# Nanobody recognition of a Deinococcus cold-shock protein

This site on a Deinococcus cold-shock protein poses a problem of mixed chemistry. Its strands present mostly nonpolar side chains, while the adjoining loops carry glycines and polar or charged groups, which give up water only at a cost.

Target sequence: MTDPQRVTAHFGEDLGGASLPGSITAMEGRGGVLRVALTPPTDGPQPSTGSECELEMHDGGRFRFVVTELLPESAEYRMKLLGKG

Starting nanobody: QVQLVESGGALVQPGGSLRLSCAASGFISILSAFRWYRQAPGKEREWVAYIDTFLDEISYEDSVKGRFTISRDDARNTVYLQMNSLKPEDTAVYYCAKGYTLSSPSEYDSWGQGTQVTVSS

A model of the two together, with the target as the first chain:
């Protein structure tokens, strides 16, 4: 049942510590940029440019990212790698 | 979980070429990085090459620069090591290893069984 593209994005206090399931939809260019689709929060604020999260990979690996762009037509976010979690 | 299988090792003459393959079974994260190592009899294992396609980084140990090329084929879930201008000192068992991007060598979590390369003198 594990989808290799599946992730969970763990946000900080600015989004109430929300953990949003999602998937990696693309690797974009060079330099550690991903496009990630996230399930919208049921309550509370949506991620915005500058939001930091920890992406948890399907096998438990964790990496810190920052949202650099919102792609609202597809409910996706462009995120840049900051480092290991 | 993830299994790595090396292949392509053989007996070759000095100056010859070989291509090693490291086939991965199971899920490979887009954030994965791969290394090749080698170990000659009675010696410590040494790093040979590194590839991280997410960060677009490739590097080599000095003694193999210009002779060896690491590459990755995502469609085949396979990492390659093209070895040209082989020398007797390249004789070793070659291992591939997988870890996450930004990982130190000690954090690599999957290793293959190795494939023997012998360069006759």
């Amino acid at each position: 049942m594990t989808d290799p593209q599946r992730v969970t994005a763990h946000f900080g206090e600015d989004l109430g510590g929300a953990s949003l399931p999602g998937s990696i939809t693309a690797m974009e260019g060079r330099g550690g940029v991903l496009r990630v689709a996230l399930t919208p929060p049921t309550d509370g604020p949506q991620p915005s440019t500058g939001s930091e999260c920890e992406l948890e990979m399907h096998d438990g690996g964790r990496f810190r990212f920052v949202v650099t762009e919102l792609l609202p037509e597809s409910a996706e976010y462009r995120m840049k790698l900051l480092g290991k979690g | 979980q993830v299994q790595l299988v090396e292949s392509g090792g053989a007996l070759v003459q000095p100056g010859g070429s070989l291509r090693l393959s490291c086939a991965a079974s199971g899920f490979i994260s887009i954030l994965s990085a791969f290394r090749w190592y080698r170990q000659a009899p009675g010696k410590e294992r040494e790093w040979v090459a590194y590839i991280d396609t997410f960060l677009d980084e490739i590097s080599y140990e000095d003694s193999v620069k210009g002779r060896f090329t690491i590459s990755r084929d995502d469609a085949r879930n396979t990492v390659y090591l093209q070895m040209n201008s082989l020398k007797p000192e390249d004789t070793a068992v070659y291992y591939c290893a997988k870890g996450y991007t930004l990982s130190s060598p000690s954090e690599y979590d999957s290793w293959g069984q190795g494939t023997q390369v012998t360069v006759s003198s």

All structures and binding effects here are computed, and none is measured. Numbering is sequential along each chain. Target residues are labelled as such, and all others belong to the nanobody. Each candidate is made from and compared with the reference, the best design so far, which is initially the starting nanobody.

## CDR3 and the surface around target F63 and K84

Candidate 1 changes T to L at position 53 in CDR2 and E to D at position 107 in CDR3, and predicted affinity decreases. In the reference, T53 grazes target M27 and E107 forms a salt bridge with target K84. Aspartate keeps the charge but shortens its reach, while leucine adds bulk. The candidate has no reliably modelled pose, so neither effect can be confirmed.

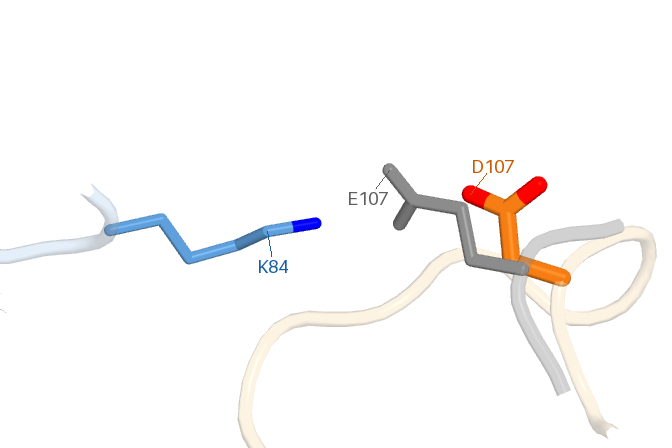
E to D at position 107 near target K84, with the old side chain gray, the new one orange and target residues blue. Throughout, dashed lines are the polar contacts of just the one model drawn; the description keeps to bonds found in a majority of the models.

Candidate 2, with L to Q at position 102 and S to Y at position 103, leaves predicted binding about unchanged. L102 rests against target G83 and K84, which glutamine only brushes. S103 scarcely reaches target K84, whereas tyrosine lies against target F63 and K84 and hydrogen-bonds to the backbone of target R62. The CDR1 backbone also gains hydrogen bonds to target Q5, but the E107 salt bridge disappears. Gains and losses may cancel, and the reference is kept.

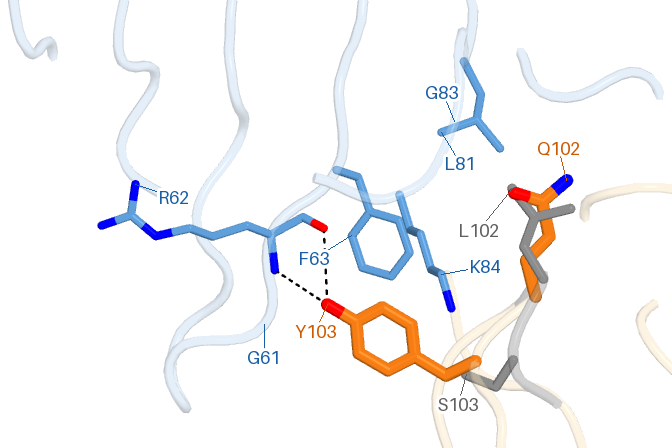
L to Q at position 102 and S to Y at position 103, with target R62, F63, G83 and K84.

Candidate 3 combines Y to L at position 100, T to F at position 101 and E to D at position 107. The calculation strongly disfavors it. In the reference, Y100 hydrogen-bonds to target D59, and both Y100 and T101 contact target F63. Leucine cannot make that bond, and phenylalanine may crowd the target ring, but the uncertain pose leaves the cause open.

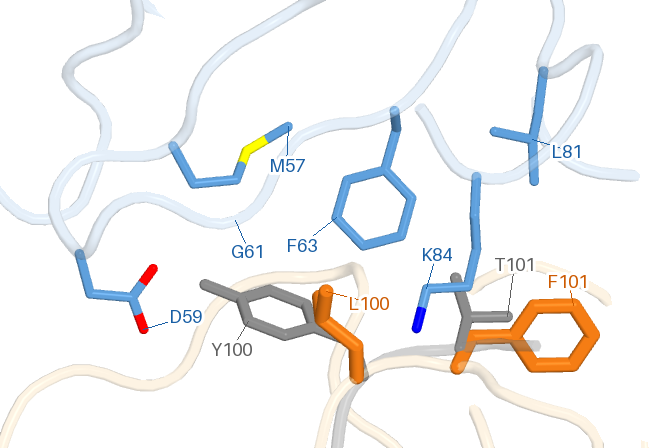
Y to L at position 100 and T to F at position 101, overlaid on the reference pose near target D59 and F63.

## The CDR loops across the target strands

In candidate 4, L to I at position 31, D to S at position 56 and L to V at position 102 are together predicted to impair binding. L31 in CDR1 normally meets target M57 and F63, and D56 in CDR2 pairs with target R30. Serine removes that charge, while isoleucine and valine branch closer to the backbone than leucine and may fit the strands differently. No dependable pose separates these possibilities.

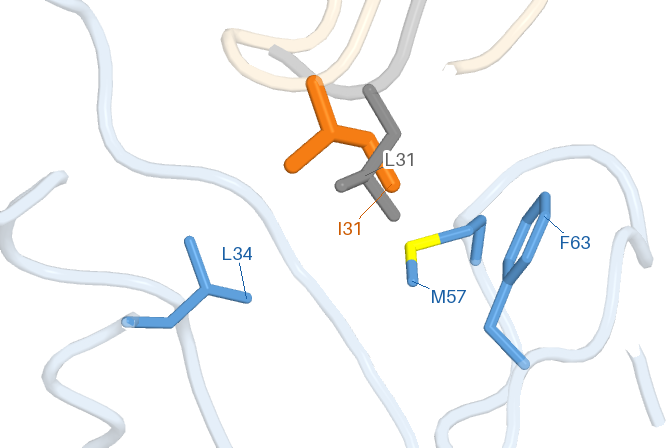
L to I at position 31 beside target L34, M57 and F63.

Candidate 5 carries L to V at position 31, T to H at position 53 and T to I at position 101, and is computed to be roughly neutral. V31 retains contact with target M57 and F63, I101 still meets target F63, and H53 remains at the fringe of target M27. These positions appear to tolerate some variation in shape, but the substitutions are not carried forward.

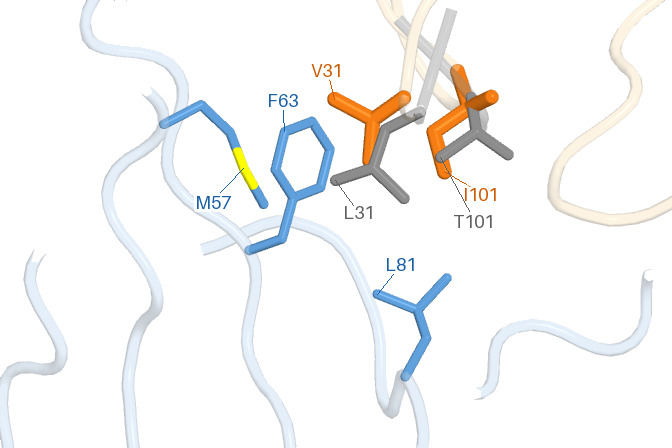
L to V at position 31 and T to I at position 101, with target M57, F63 and L81.

With L to N at position 102 and P to D at position 105, candidate 6 is less likely to bind, by the model. Its placement is uncertain. Asparagine puts a short polar amide where leucine covers target G83 and K84. P105 has no persistent target contact, although replacing its ring could loosen CDR3.

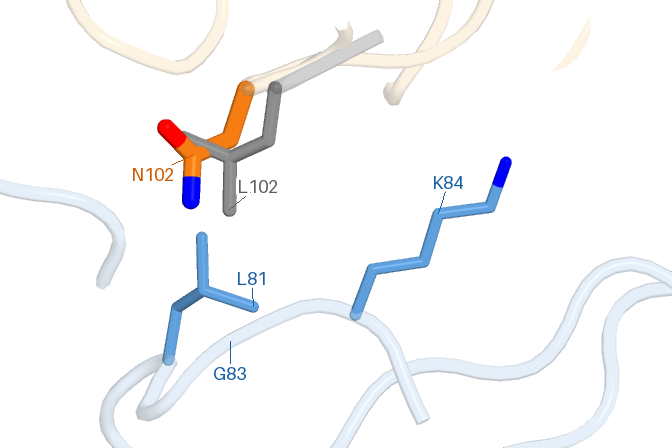
L to N at position 102 near target L81, G83 and K84.

Candidate 7 changes S to Y at position 32, L to N at position 102 and S to T at position 103, a set computed to be unfavorable. Neither serine makes much contact in the reference, and the new contacts cannot be assigned. The asparagine shared with candidate 6 suggests a cost from lost leucine packing, though neither candidate isolates it.

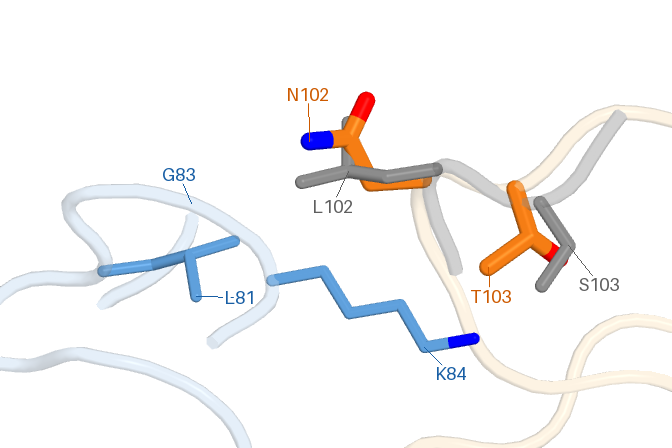
L to N at position 102 and S to T at position 103, beside target L81, G83 and K84.

## CDR2 and the region from target M27 to L34

Candidate 8 makes T to V at position 53 and D to S at position 56, with little change in predicted affinity. Valine, like threonine, only skims target M27. Serine stays against target R30 but loses the salt bridge, which suggests that this charge pair is dispensable, perhaps because water competes for both partners. The reference stays the same.

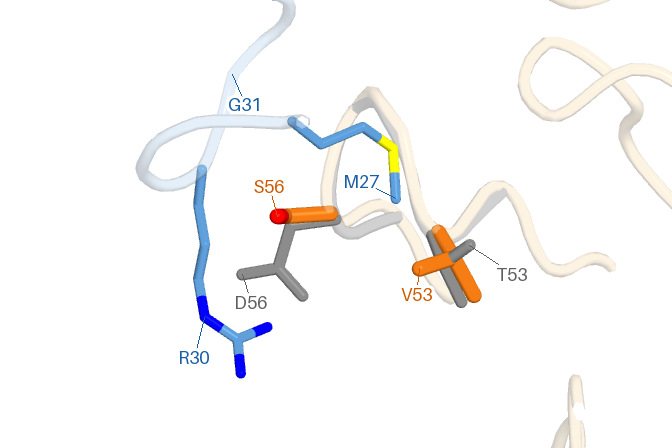
D to S at position 56 and T to V at position 53, with target M27, R30 and G31.

Candidate 9 introduces F to P at position 54 and D to Y at position 56, and predicted affinity decreases sharply. The F54 ring sits among target M27, G32, L34, F65 and L81, a largely nonpolar patch. Proline cannot fill the same space and also constrains the backbone. This plausibly explains the failure to find a convincing pose, although the bulky tyrosine may contribute.

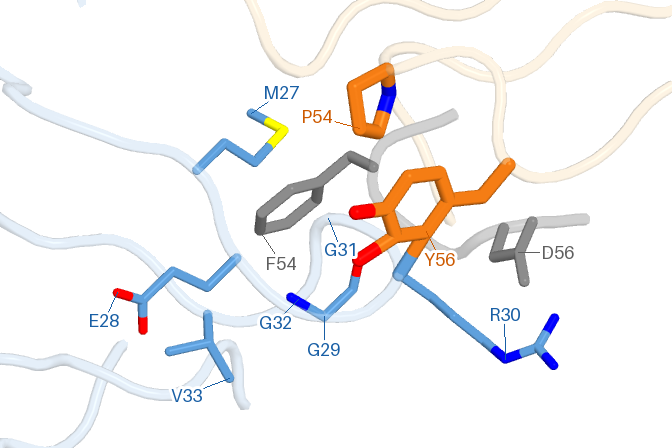
F to P at position 54 and D to Y at position 56, along target residues M27 to V33.

Candidate 10, with S to A at position 29 and F to R at position 54, is also strongly disfavored by the calculation. S29 makes only glancing contact with target M57, so the phenylalanine substitution is the likelier cause. Arginine would bring a charge into the nonpolar patch, although its actual placement is unresolved.

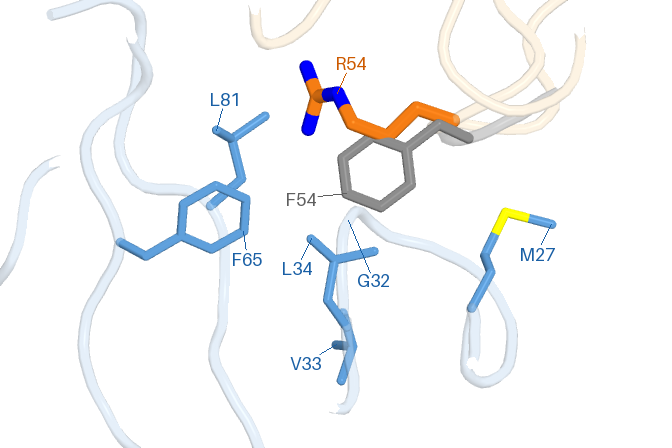
F to R at position 54, overlaid on the reference pose among target M27, L34, F65 and L81.

## CDR1, the target's N-terminal loop and the neighboring strands

Candidate 11 changes F to L at position 27 and I to P at position 30, and is predicted to improve binding. L27 keeps the contacts with target P4 and H58, adds target T2, and gains a backbone hydrogen bond with target H58. Where I30 makes only light contact, P30 settles against target Q5, I24 and M27, and neighboring L31 now reaches target L34. Proline may hold CDR1 in a better-fitting shape, but the contributions cannot be separated. This candidate becomes the reference.

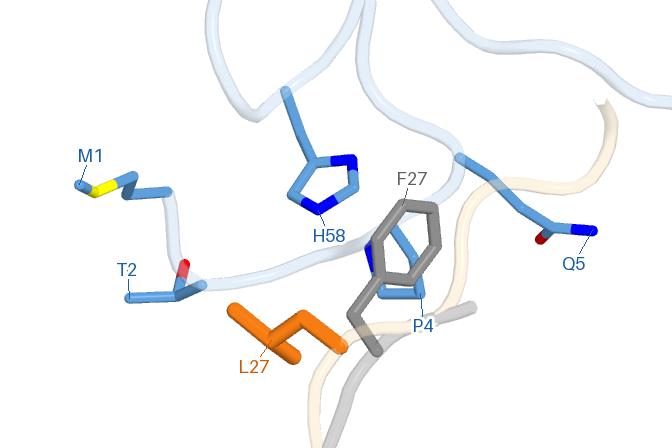
F to L at position 27 near target T2, P4, Q5 and H58.

In candidate 12, L to S at position 55 and T to E at position 101 are computed to be highly unfavorable. L55 only skirts target G31, G32 and L81, whereas T101 lies against target F63. A carboxylate beside that ring could be costly to desolvate, unlike the isoleucine tolerated in candidate 5. Without a trustworthy pose, a role for the serine remains possible.

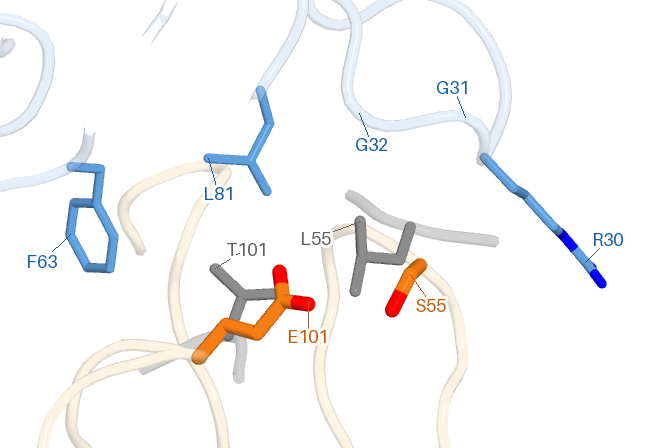
L to S at position 55 and T to E at position 101, with target G31, G32, F63 and L81.

Candidate 13 combines L to Y at position 27, L to Y at position 31 and T to D at position 53. By the model, it is much less likely to bind, and no clear pose emerges. Tyrosine may be too large for the space L31 occupies between target L34, M57 and F63. Aspartate would also put a charge near target M27, and Y27 could disturb the fit at target H58.

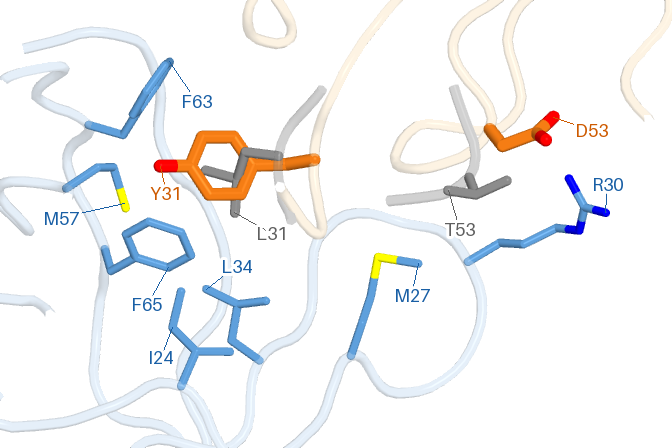
L to Y at position 31 and T to D at position 53, among target M27, L34, M57 and F63.

For candidate 14, with L to V at position 31 and F to D at position 54, predicted affinity decreases greatly. In the reference, F54 supplements its ring contacts with a backbone-to-backbone hydrogen bond to target G32. The new complex is poorly defined, but valine is tolerated in candidate 5, which points to the small, charged aspartate as a poor match for the nonpolar patch.

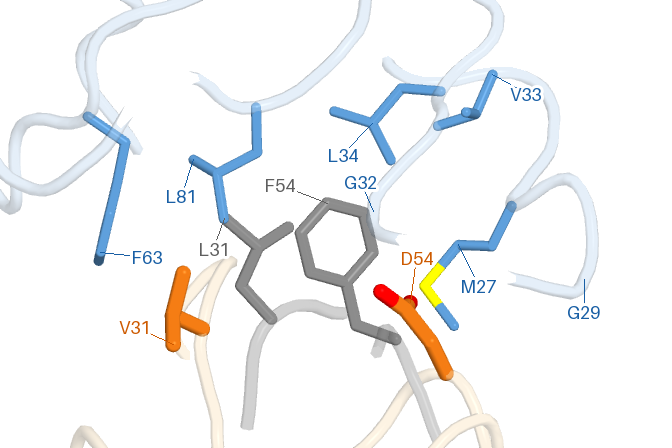
F to D at position 54 and L to V at position 31, overlaid on the reference pose near target M27, L34, F63 and L81.

Candidate 15 makes L to F at position 27 and L to N at position 102, which are predicted to impair binding severely. The first reverses part of candidate 11. The second replaces a leucine that contacts target L81, G83 and K84 and has a backbone hydrogen bond with the last. The outcome agrees with the other N102 candidates, but no reliable contacts are available to explain its larger size.

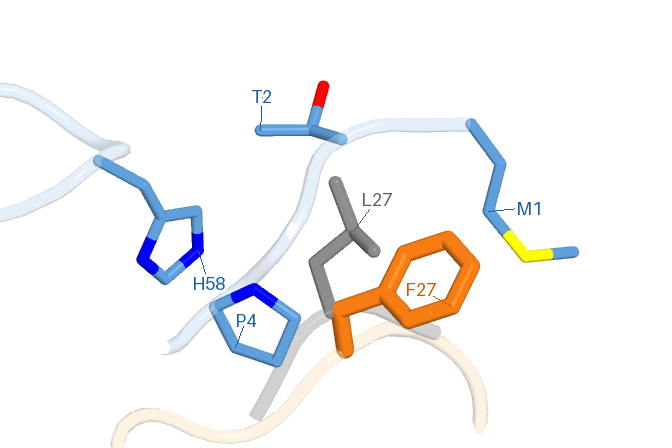
L to F at position 27 beside target T2, P4 and H58.

Candidate 16 carries L to T at position 27, D to E at position 56 and Y to A at position 100. It is strongly favored by the calculation and becomes the reference. T27 keeps contact with target T2, P4 and H58 without the backbone hydrogen bond. E56 lies against target G29 instead of pairing with target R30. A100 only grazes target F63, giving up tyrosine's packing and its hydrogen bond to target D59. Meanwhile, P30 exchanges target I24 for target P4, and L31 exchanges target L34 for target F65. Removing the large ring may let the loops resettle, but the contacts do not readily explain the gain, and no single substitution can be credited.

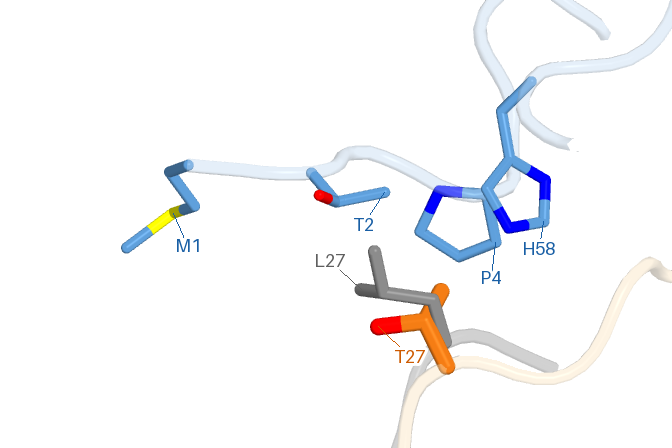
L to T at position 27 beside target T2, P4 and H58.

## The assembled interface

Candidate 16 is the best design overall, with predicted binding far better than at the start and a moderately confident modelled interface. Its net substitutions are F to T at position 27, I to P at position 30, D to E at position 56 and Y to A at position 100.

Final nanobody: QVQLVESGGALVQPGGSLRLSCAASGTISPLSAFRWYRQAPGKEREWVAYIDTFLEEISYEDSVKGRFTISRDDARNTVYLQMNSLKPEDTAVYYCAKGATLSSPSEYDSWGQGTQVTVSS

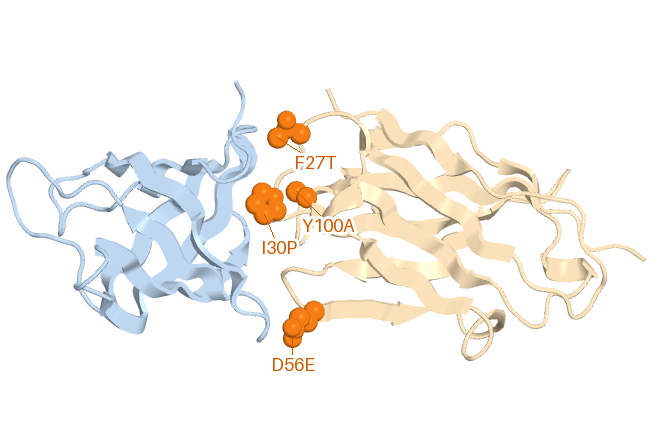
The final complex, with the target pale blue, the nanobody pale orange and side chains that differ from the start as orange spheres.

The predictions favor nonpolar coverage of the target strands. F54 occupies the patch around target M27, L34, F65 and L81, while a modest aliphatic residue at position 31 and threonine or isoleucine at position 101 meet target F63. Leucine suits position 102 near target G83 and K84, although glutamine is tolerated alongside Y103. Toward the target loops, the favored combination is T27, P30, E56 and A100. E107 still pairs with target K84, but individual salt bridges appear negotiable.

The calculations disfavor candidates with proline or a charge at position 54, tyrosine at position 31, phenylalanine or glutamate at position 101, asparagine at position 102, or aspartate at position 107. Each appears only alongside other substitutions, so these are inferred cautions. Overall, the predictions favor keeping the phenylalanine at position 54, surrounding it with compact packing, and keeping charge away from the nonpolar surface.